# Nanobody design against a Mesorhizobium ATP-dependent DNA ligase family protein

The target is an ATP-dependent DNA ligase family profile domain-containing protein from Mesorhizobium, possibly a single domain of it.

Target sequence: MAERLAFIPPMTPKLAAMPPLGDGWIHEVKLDGYRAQVVINGPNDIQVFTKSGADWSPNFAGIVEAARGLEVENAIIDGEAVIVNAAGLPDFNAMQRMVRKDPYAAVLGAFDIMHLNGHDLRDIGCKARREMLFSIIKPNSRIQFSEALPGDAKSIFYLVEQAGLEGVVSKRIDSRYHGGPSSNWVKAKCWKRRPRPQR

Starting nanobody, numbered sequentially along the chain: QVQLVESGGGLVRTGGSLRLSCAASGSISGLNSFKWYRQAPGLQREWIATIGTAGQVNYASSVEGRFTGSRENEETVYLYLNNLEPEDTAVYYCEVQNVLIFRSYWGQGTQVTVSS

In silico complex, binder last:
């Protein structure tokens, strides 16, 4: 049977200056790390792939171990692997230094799921996929659910900026999952005010 | 910094009900996710419920159908314990995490004792 799950090219957001307005969007913290896809084909067949599809399971052994604890037959989970500092904030420089040195250092901020227990979820809307992901993630693992941020887009962006985070990723509530760039996912990076150029 | 206070524990007979509260205070801002745990004497701490930022709740199978979690606001959640059994006797703990950071805070716990 051709039922073994394989890497799926990840969906990527379109850059914008500000998060989109309106009720049709889910807003999440833009985690500053490496895109990571966890593919579970059973307790002894768990792989973690980078954005390009390279198998980095040895570099993410801690995430592999945490995924073994998920009580699923199979699954494909999408997220961002990060190393956090003492304040609990993602530290990309630490990620770059340590990803090849300490396979237990990173945690996965999981934000999407494309397969679960034999079912392809890519044609289900984003909100529904996130609800399924929330239902299977247990606490105290190196896999944490990246929760939607409640509130309006401008207030969220302000809070994320004040926390010193990279930005916000906004996703259309009813959007399907497909690999490659999509206008249904929008990223906005936090800015510092700059002086206006002189003319 | 952040302080968490659980309350509402006490002594109750089998079949009774209690409402536990968990209130966060201090420099904690909104956007909080809460989790409930319990630890019976001689046993390891057990996760029992997660209350997400939007009020969605996920339960451990051991309590599903009997316990109900709810969110009052960004700083306060409840856990309604119904149809209590002696096996539910434990210290109940609350954990809060601001979802913008990977850092959690814990309360000191509240005792629930269920008599036969």
């Amino acid at each position: 049977m051709a039922e073994r799950l394989a890497f799926i090219p990840p969906m990527t957001p379109k850059l914008a200056a500000m998060p989109p307005l309106g009720d049709g969007w889910i807003h999440e913290v833009k985690l500053d790390g490496y895109r990571a896809q966890v593919v579970i084909n059973g307790p002894n067949d768990i792989q973690v792939f980078t954005k390009s599809g390279a198998d980095w399971s040895p570099n993410f052994a801690g995430i592999v171990e945490a995924a073994r604890g998920l009580e699923v037959e199979n699954a494909i989970i999408d997220g961002e692997a990060v190393i956090v500092n003492a304040a609990g904030l993602p530290d990309f420089n630490a990620m770059q230094r340590m990803v090849r040195k300490d396979p237990y250092a990173a945690v996965l901020g999981a934000f999407d799921i494309m397969h679960l227990n034999g079912h392809d979820l890519r044609d289900i809307g984003c909100k529904a996929r996130r609800e399924m992901l929330f239902s299977i993630i247990k606490p105290n693992s190196r896999i944490q659910f990246s929760e939607a941020l409640p509130g309006d887009a401008k207030s969220i962006f302000y809070l994320v900026e004040q926390a010193g985070l990279e930005g916000v990723v906004s996703k259309r509530i009813d959007s399907r999952y497909h690999g490659g760039p999509s206008s249904n996912w929008v990223k906005a990076k936090c800015w510092k005010r700059r002086p206006r150029p002189q003319r | 910094q952040v302080q968490l206070v659980e309350s509402g524990g006490g002594l109750v007979r089998t079949g009774g009900s209690l409402r536990l509260s968990c209130a966060a205070s201090g420099s904690i801002s909104g956007l909080n996710s809460f989790k409930w745990y319990r630890q019976a004497p001689g046993l390891q701490r057990e996760w029992i419920a997660t209350i997400g930022t939007a009020g969605q709740v996920n339960y451990a199978s051991s309590v599903e159908g009997r316990f109900t979690g709810s969110r009052e606001n960004e700083e306060t959640v409840y856990l309604y314990l119904n149809n209590l059994e002696p096996e539910d006797t434990a210290v109940y703990y609350c954990e809060v995490q601001n979802v913008l950071i990977f850092r959690s805070y814990w309360g000191q716990g509240t005792q629930v004792t269920v008599s036969s």

All structures and binding effects here are computed, and only experiments could confirm them.

## N58K

What happens if the binder's N58, in CDR2, becomes lysine?

Prediction: The candidate comes out far behind. In the parent sequence, the best design so far, N58 rests against the target's helical residues F134 and S135. With the longer, positively charged lysine, the model cannot place the binder reliably, so there are no new contacts to compare. N58 stays.

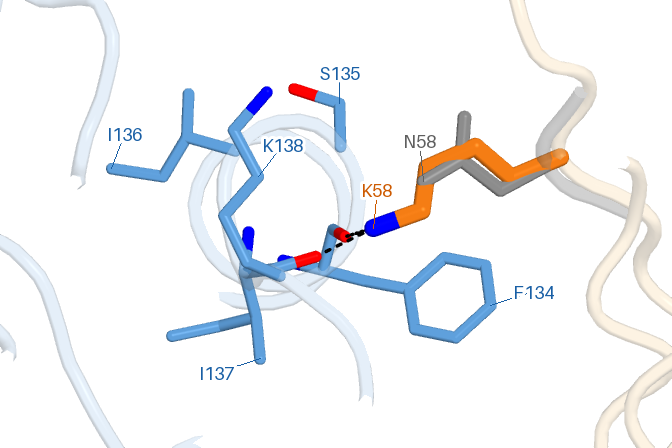
N58K near target F134, S135 and I137, with the old side chain gray, the new one orange and target residues blue. Throughout, dashed lines are the polar contacts of just the one model drawn; the description keeps to bonds found in a majority of the models.

## L31I/I101T

How does the binder fare with L31I in CDR1 and I101T in CDR3?

Prediction: The calculation favors this candidate. Binder L31 meets target P150, while isoleucine, branched closer to the backbone, reaches both L149 and P150. The smaller, polar T101 gives up isoleucine's packing against target L89 and only grazes A87, G88 and L89. A better hydrophobic fit at 31 is plausible, but neither swap is tested alone. Both enter the parent sequence.

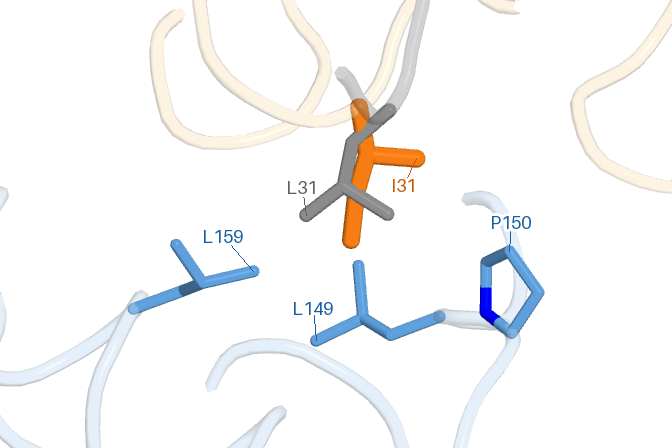
L31I beside target L149, P150 and L159.

## I31N/S33F

What follows from two CDR1 swaps, I31N and S33F?

Prediction: The pair is far inferior by the score and is dropped. Polar N31 hardly reaches target L149 and P150, where isoleucine made nonpolar contact. F33 still lies against target E147 but has no hydroxyl to keep serine's hydrogen bond. Binder T53 also loses its bond to the target's A148 backbone. Both swaps seem to mismatch their surroundings, though their costs cannot be separated.

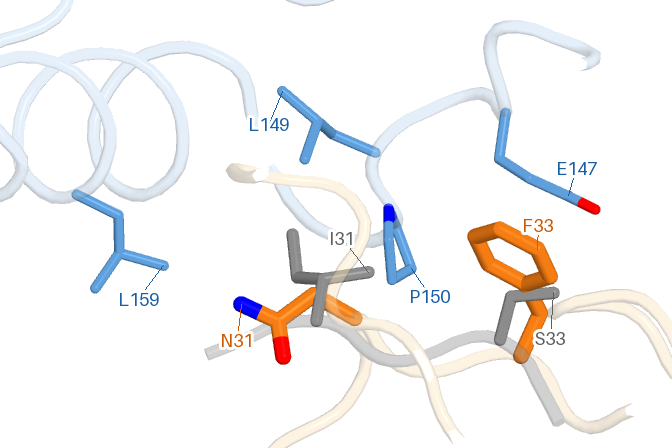
I31N/S33F with target E147, L149 and P150.

## L100V/R103F

How does CDR3 respond to L100V with R103F?

Prediction: The calculation strongly disfavors the candidate, and the parent sequence stands. Binder L100 sits among target L149, L159, A163 and L165, and R103 lies against A87. Valine shortens the first side chain and phenylalanine removes the second's charge. No dependable complex emerges, so contacts cannot show which matters.

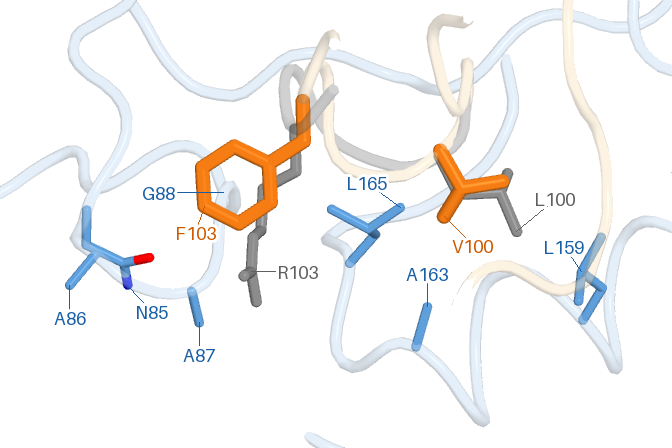
L100V/R103F near target A87, L159, A163 and L165.

## N58D/T101P

What about N58D in CDR2 together with T101P in CDR3?

Prediction: This candidate falls far behind, and neither swap is kept. In the parent sequence, N58 hydrogen-bonds to the backbone of target F134 and S135, while T101 only brushes the A87–L89 loop. The candidate's placement is uncertain. Aspartate lacks the amide that donates hydrogen bonds, and proline restricts the backbone, so either could be responsible.

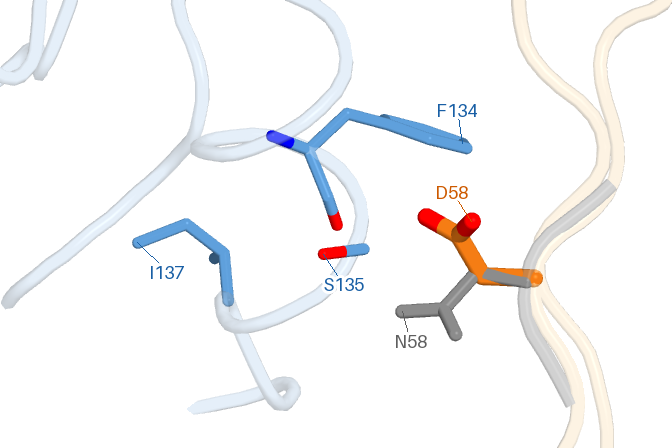
N58D near target F134, S135 and I137, with the variant laid onto the earlier design's pose.

## T50A

What does T50A, in CDR2, do on its own?

Prediction: It is inferior by the score, so T50 remains. Threonine leans against target F134, which the smaller alanine scarcely reaches. The hydrogen bond from binder S33 to target E147 also disappears. Alanine probably leaves this part of the interface underfilled.

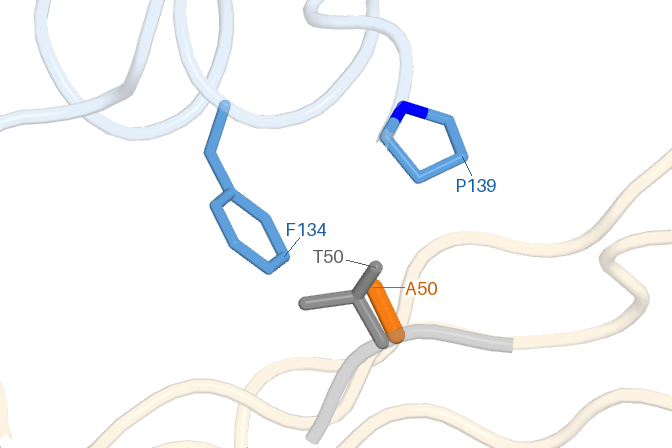
T50A with target F134 and P139.

## T50P

And if the same position takes proline?

Prediction: The candidate comes out about level, and the parent sequence is unchanged. P50 trades threonine's contact with target F134 for one with P139, and binder F102 gains contact with target G88. The S33–E147 bond is lost again, so that loss alone is unlikely to explain the alanine result. Proline may compensate through its new packing.

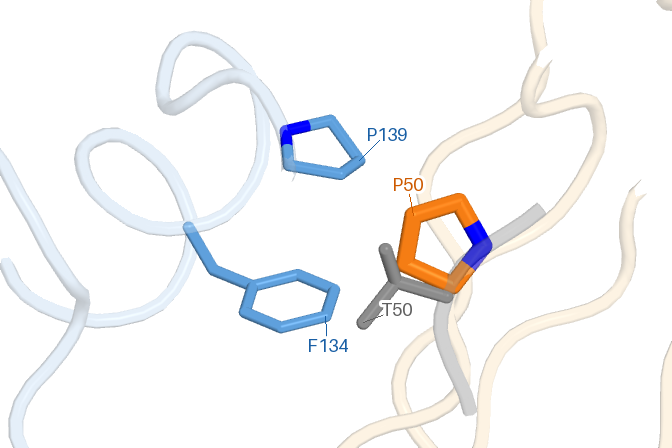
T50P with target F134 and P139.

## L100Y

What does the calculation make of L100Y in CDR3?

Prediction: It neither favors nor disfavors the swap, and L100 is retained. Tyrosine keeps leucine's contacts with target L149, L159 and L165 and exchanges A163 for V160. Meanwhile, target L149 gains binder V99 as a neighbor and loses I31. This hydrophobic patch appears to have room for an aromatic ring without rewarding it.

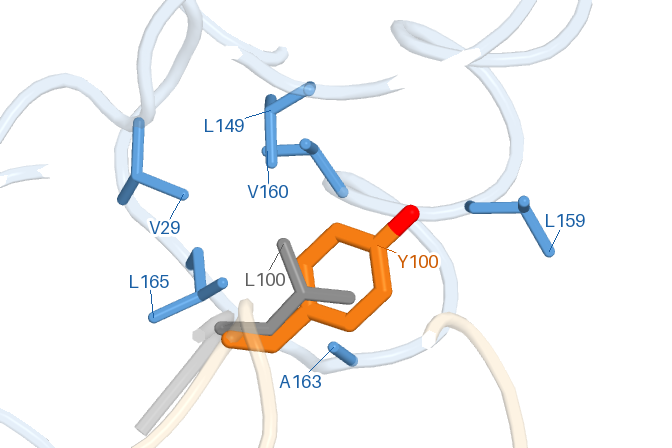
L100Y among target L149, L159, V160, A163 and L165.

## F102W

Does it matter if F102, in CDR3, becomes tryptophan?

Prediction: The candidate comes out ahead, and W102 joins the parent sequence. Phenylalanine contacts target V82, V84 and Q144. Tryptophan keeps these and also reaches the target's L31, V107 and G109. Since this is a single swap, the gain belongs to it, most likely because the larger double ring fills a mostly nonpolar pocket more completely.

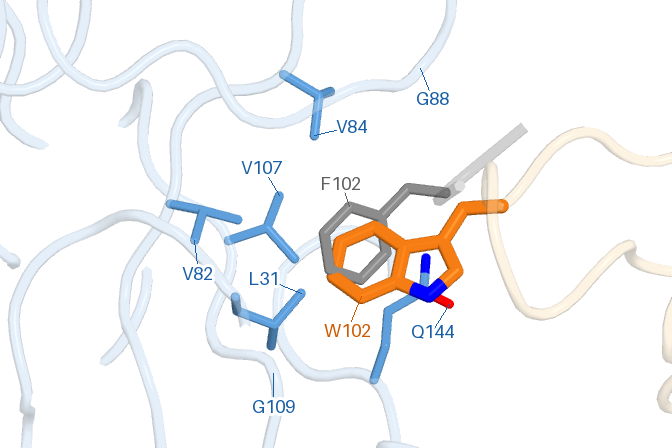
F102W among target L31, V82, V84, V107, G109 and Q144.

## N58H/R103S

Where do N58H in CDR2 and R103S in CDR3 leave the design?

Prediction: They leave it far behind, and both are discarded. N58 now hydrogen-bonds to the backbone of target F134, S135 and I137, and histidine keeps only the S135 bond. Position 103 just skims target A87 with either side chain. Binder W47 also loses target K138, and L100 loses A163. The missing backbone bonds are a likely cause, though R103S may contribute.

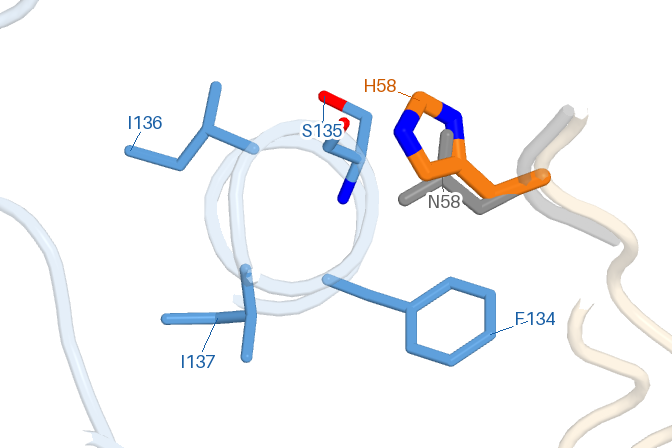
N58H beside target F134, S135 and I137.

## S33I/L100G

What is the effect of S33I in CDR1 combined with L100G in CDR3?

Prediction: The combination is heavily disfavored and is set aside. I33 touches target E147 but cannot form serine's hydrogen bond. Glycine has no side chain to fill leucine's hydrophobic patch and makes only faint contact with target V29 and L165. A new bond from binder Y37 to target N140 evidently does not make up for the losses.

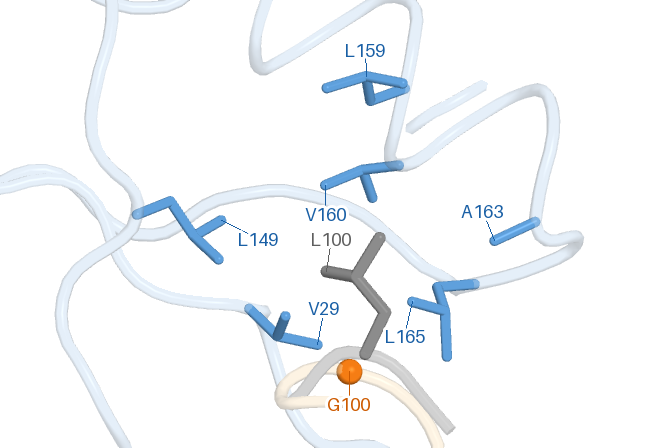
L100G near target V29, L149, L159 and L165.

## N58V/L100I

How do N58V in CDR2 and L100I in CDR3 compare with the parent sequence?

Prediction: By the score they are much inferior, and neither is carried forward. Valine stays against target F134 and S135 but forms none of asparagine's backbone bonds. I100 holds target L149 and L159 while shifting from A163 and L165 to V29 and V160. Since position 100 remains well packed, the lost bonds are the more likely explanation.

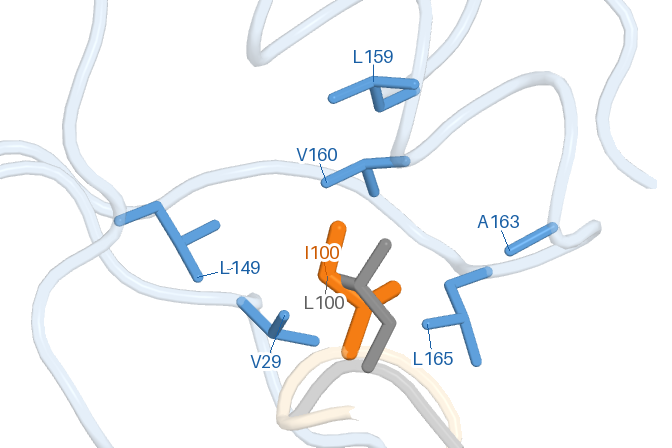
L100I among target V29, L149, L159, V160, A163 and L165.

## N58K

What does N58K do now that the parent sequence carries I31, T101 and W102?

Prediction: The calculation disfavors it by a wide margin, so N58 stays. This time the complex can be examined. Lysine bonds to the backbone of target F134 and I137 but loses S135 altogether. Binder W47 parts from target K138, and W102 from Q144. Donating hydrogen bonds seems insufficient here, and asparagine's short reach or neutrality may matter too.

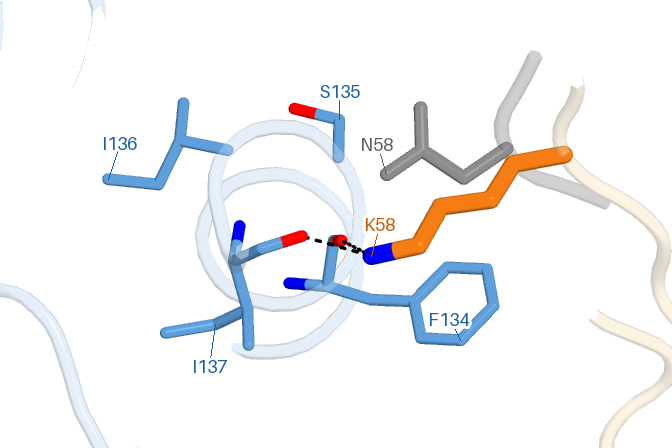
N58K beside target F134, S135 and I137.

## G52A/N58E

What comes of pairing G52A and N58E within CDR2?

Prediction: The candidate trails by a long way and is not kept. A52 adds a methyl group against target F134, which glycine only grazed. Glutamate still touches F134 and S135 but loses the backbone bonds, as expected for a carboxylate, which cannot donate to carbonyl oxygens. This fits the other results at 58, although the effect of A52 is unresolved.

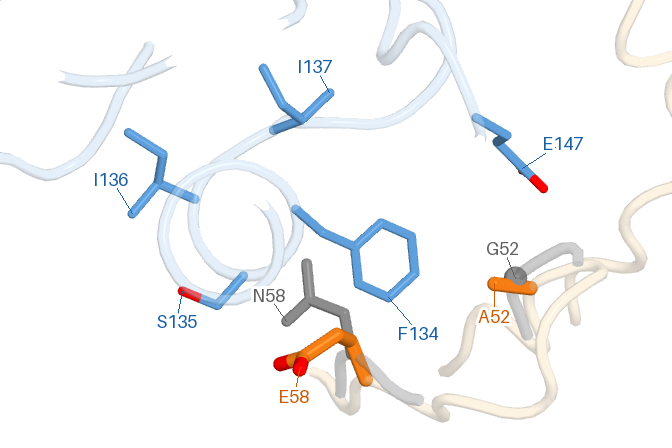
G52A/N58E with target F134, S135, I137 and E147.

## I28P/S29F

What happens when CDR1 takes I28P and S29F?

Prediction: The candidate is superior by the score and becomes the parent sequence. Neither I28 nor S29 has a lasting contact with the target, and P28 makes none either. F29, however, lays its ring against the target helix at L159, Q162 and A163, extending the patch that binder L100 covers. That packing is the visible gain, but proline could also help by stiffening the loop.

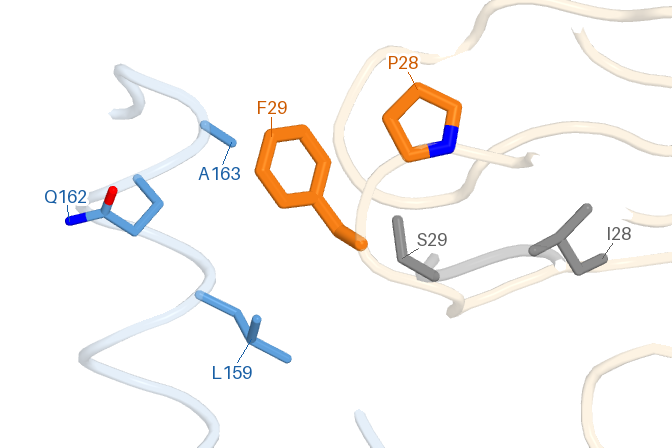
I28P/S29F near target L159, Q162 and A163.

## V57I/W102F

How does V57I in CDR2 perform alongside W102F in CDR3?

Prediction: The pair comes out behind, so V57 and W102 remain. Position 57 only brushes target F134 with either residue. F102 leaves tryptophan's pocket for target L89, P90 and L165, and binder Q97 loses its hydrogen bond to target Q144. This agrees with the earlier preference for tryptophan, though V57I is not tested separately.

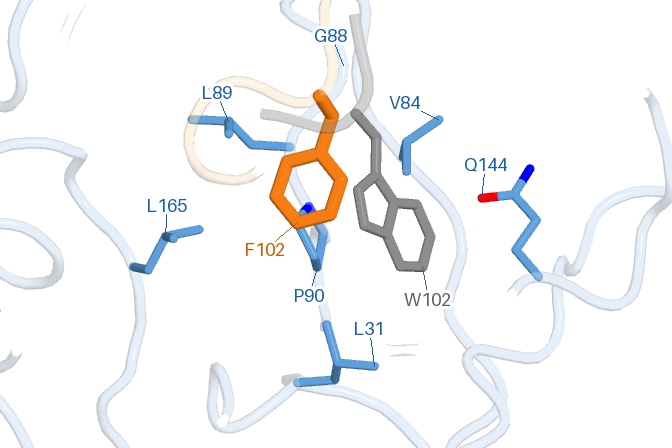
W102F with target L31, V84, L89, P90, Q144 and L165.

## N58F/L100V

What results from N58F in CDR2 with L100V in CDR3?

Prediction: The calculation strongly disfavors the candidate, and the parent sequence holds. F58 contacts target E131, F134 and S135 but cannot make asparagine's bonds. V100 withdraws from leucine's patch, lightly touching target G88, L89 and L165. Binder W47 also loses target K138 and P139. New bonds from binder W102 and R103 to the backbone of target F145 and A86, respectively, apparently cannot offset these losses.

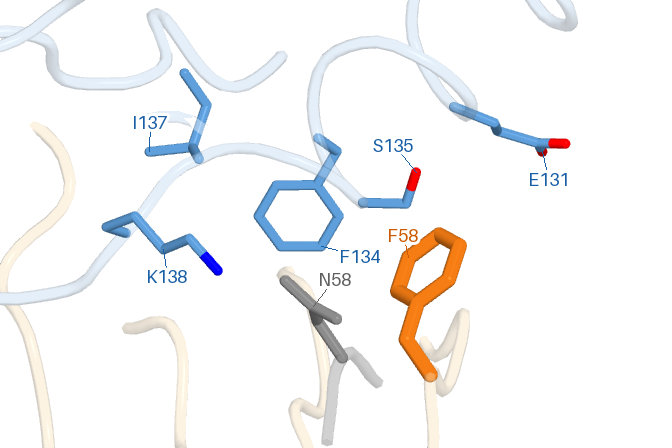
N58F near target E131, F134, S135 and I137.

## S33N/T53V

What changes with S33N in CDR1 and T53V in CDR2?

Prediction: The candidate is about equal by the score and is not adopted. N33 loses serine's bond to target E147. V53 keeps its backbone bond to E147 and gains contact with P150, but lacks threonine's side-chain bonds to E147 and the A148 backbone. The contacts do not fully explain the tie, which suggests that these side-chain bonds are replaceable.

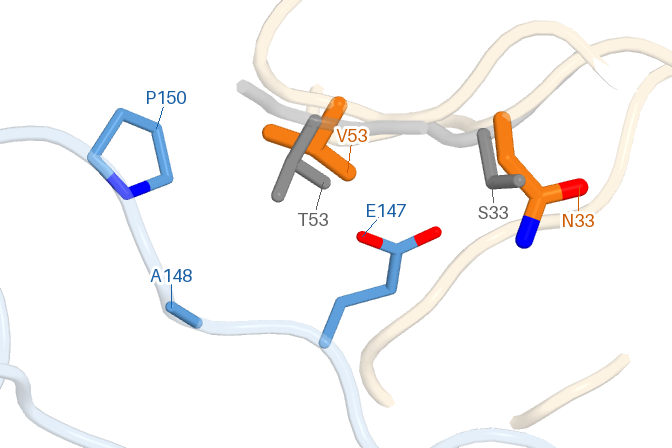
S33N/T53V with target E147, A148 and P150.

## The resulting design

The best design carries I28P/S29F/L31I/I101T/F102W. It comes out far ahead of the start in the prediction, with a confidently modelled interface.

Final sequence: QVQLVESGGGLVRTGGSLRLSCAASGSPFGINSFKWYRQAPGLQREWIATIGTAGQVNYASSVEGRFTGSRENEETVYLYLNNLEPEDTAVYYCEVQNVLTWRSYWGQGTQVTVSS

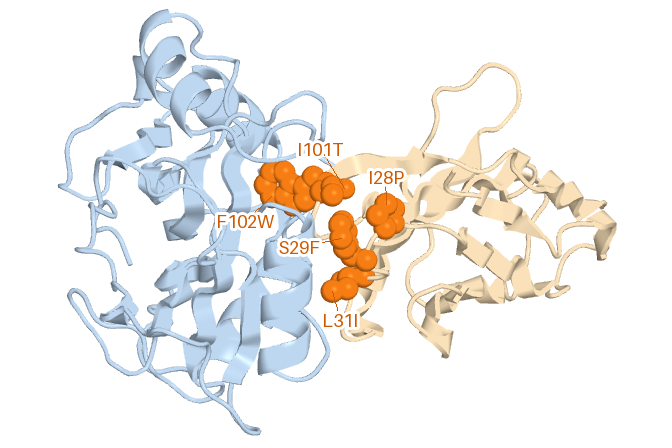
The whole final complex, with the target pale blue, the binder pale orange and side chains that differ from the start as orange spheres.

## What does this target want from a binder?

The predictions favor a short, neutral amide at binder position 58, bonding to the backbone of target F134, S135 and I137. Every candidate that replaces N58 falls far behind, although only lysine is tested alone.

They also favor generous hydrophobic packing. Tryptophan at binder 102 is preferred to phenylalanine in the pocket around target V82, V84 and V107. Leucine or tyrosine at 100 suits the patch at target L149, L159 and L165. Binder F29 against the target's L159–A163 helix and I31 against L149 and P150 extend that surface, though each arrives with a partner swap.

Binder S33 and T53 hydrogen-bond to target E147, but asparagine and valine together do about as well. Position 50 accepts threonine or proline.

The calculations argue against replacing N58, putting alanine at 50 or returning to phenylalanine at 102. With less certainty, because the swaps come in pairs, they also disfavor glycine or valine at 100, asparagine at 31 and bulky nonpolar side chains at 33.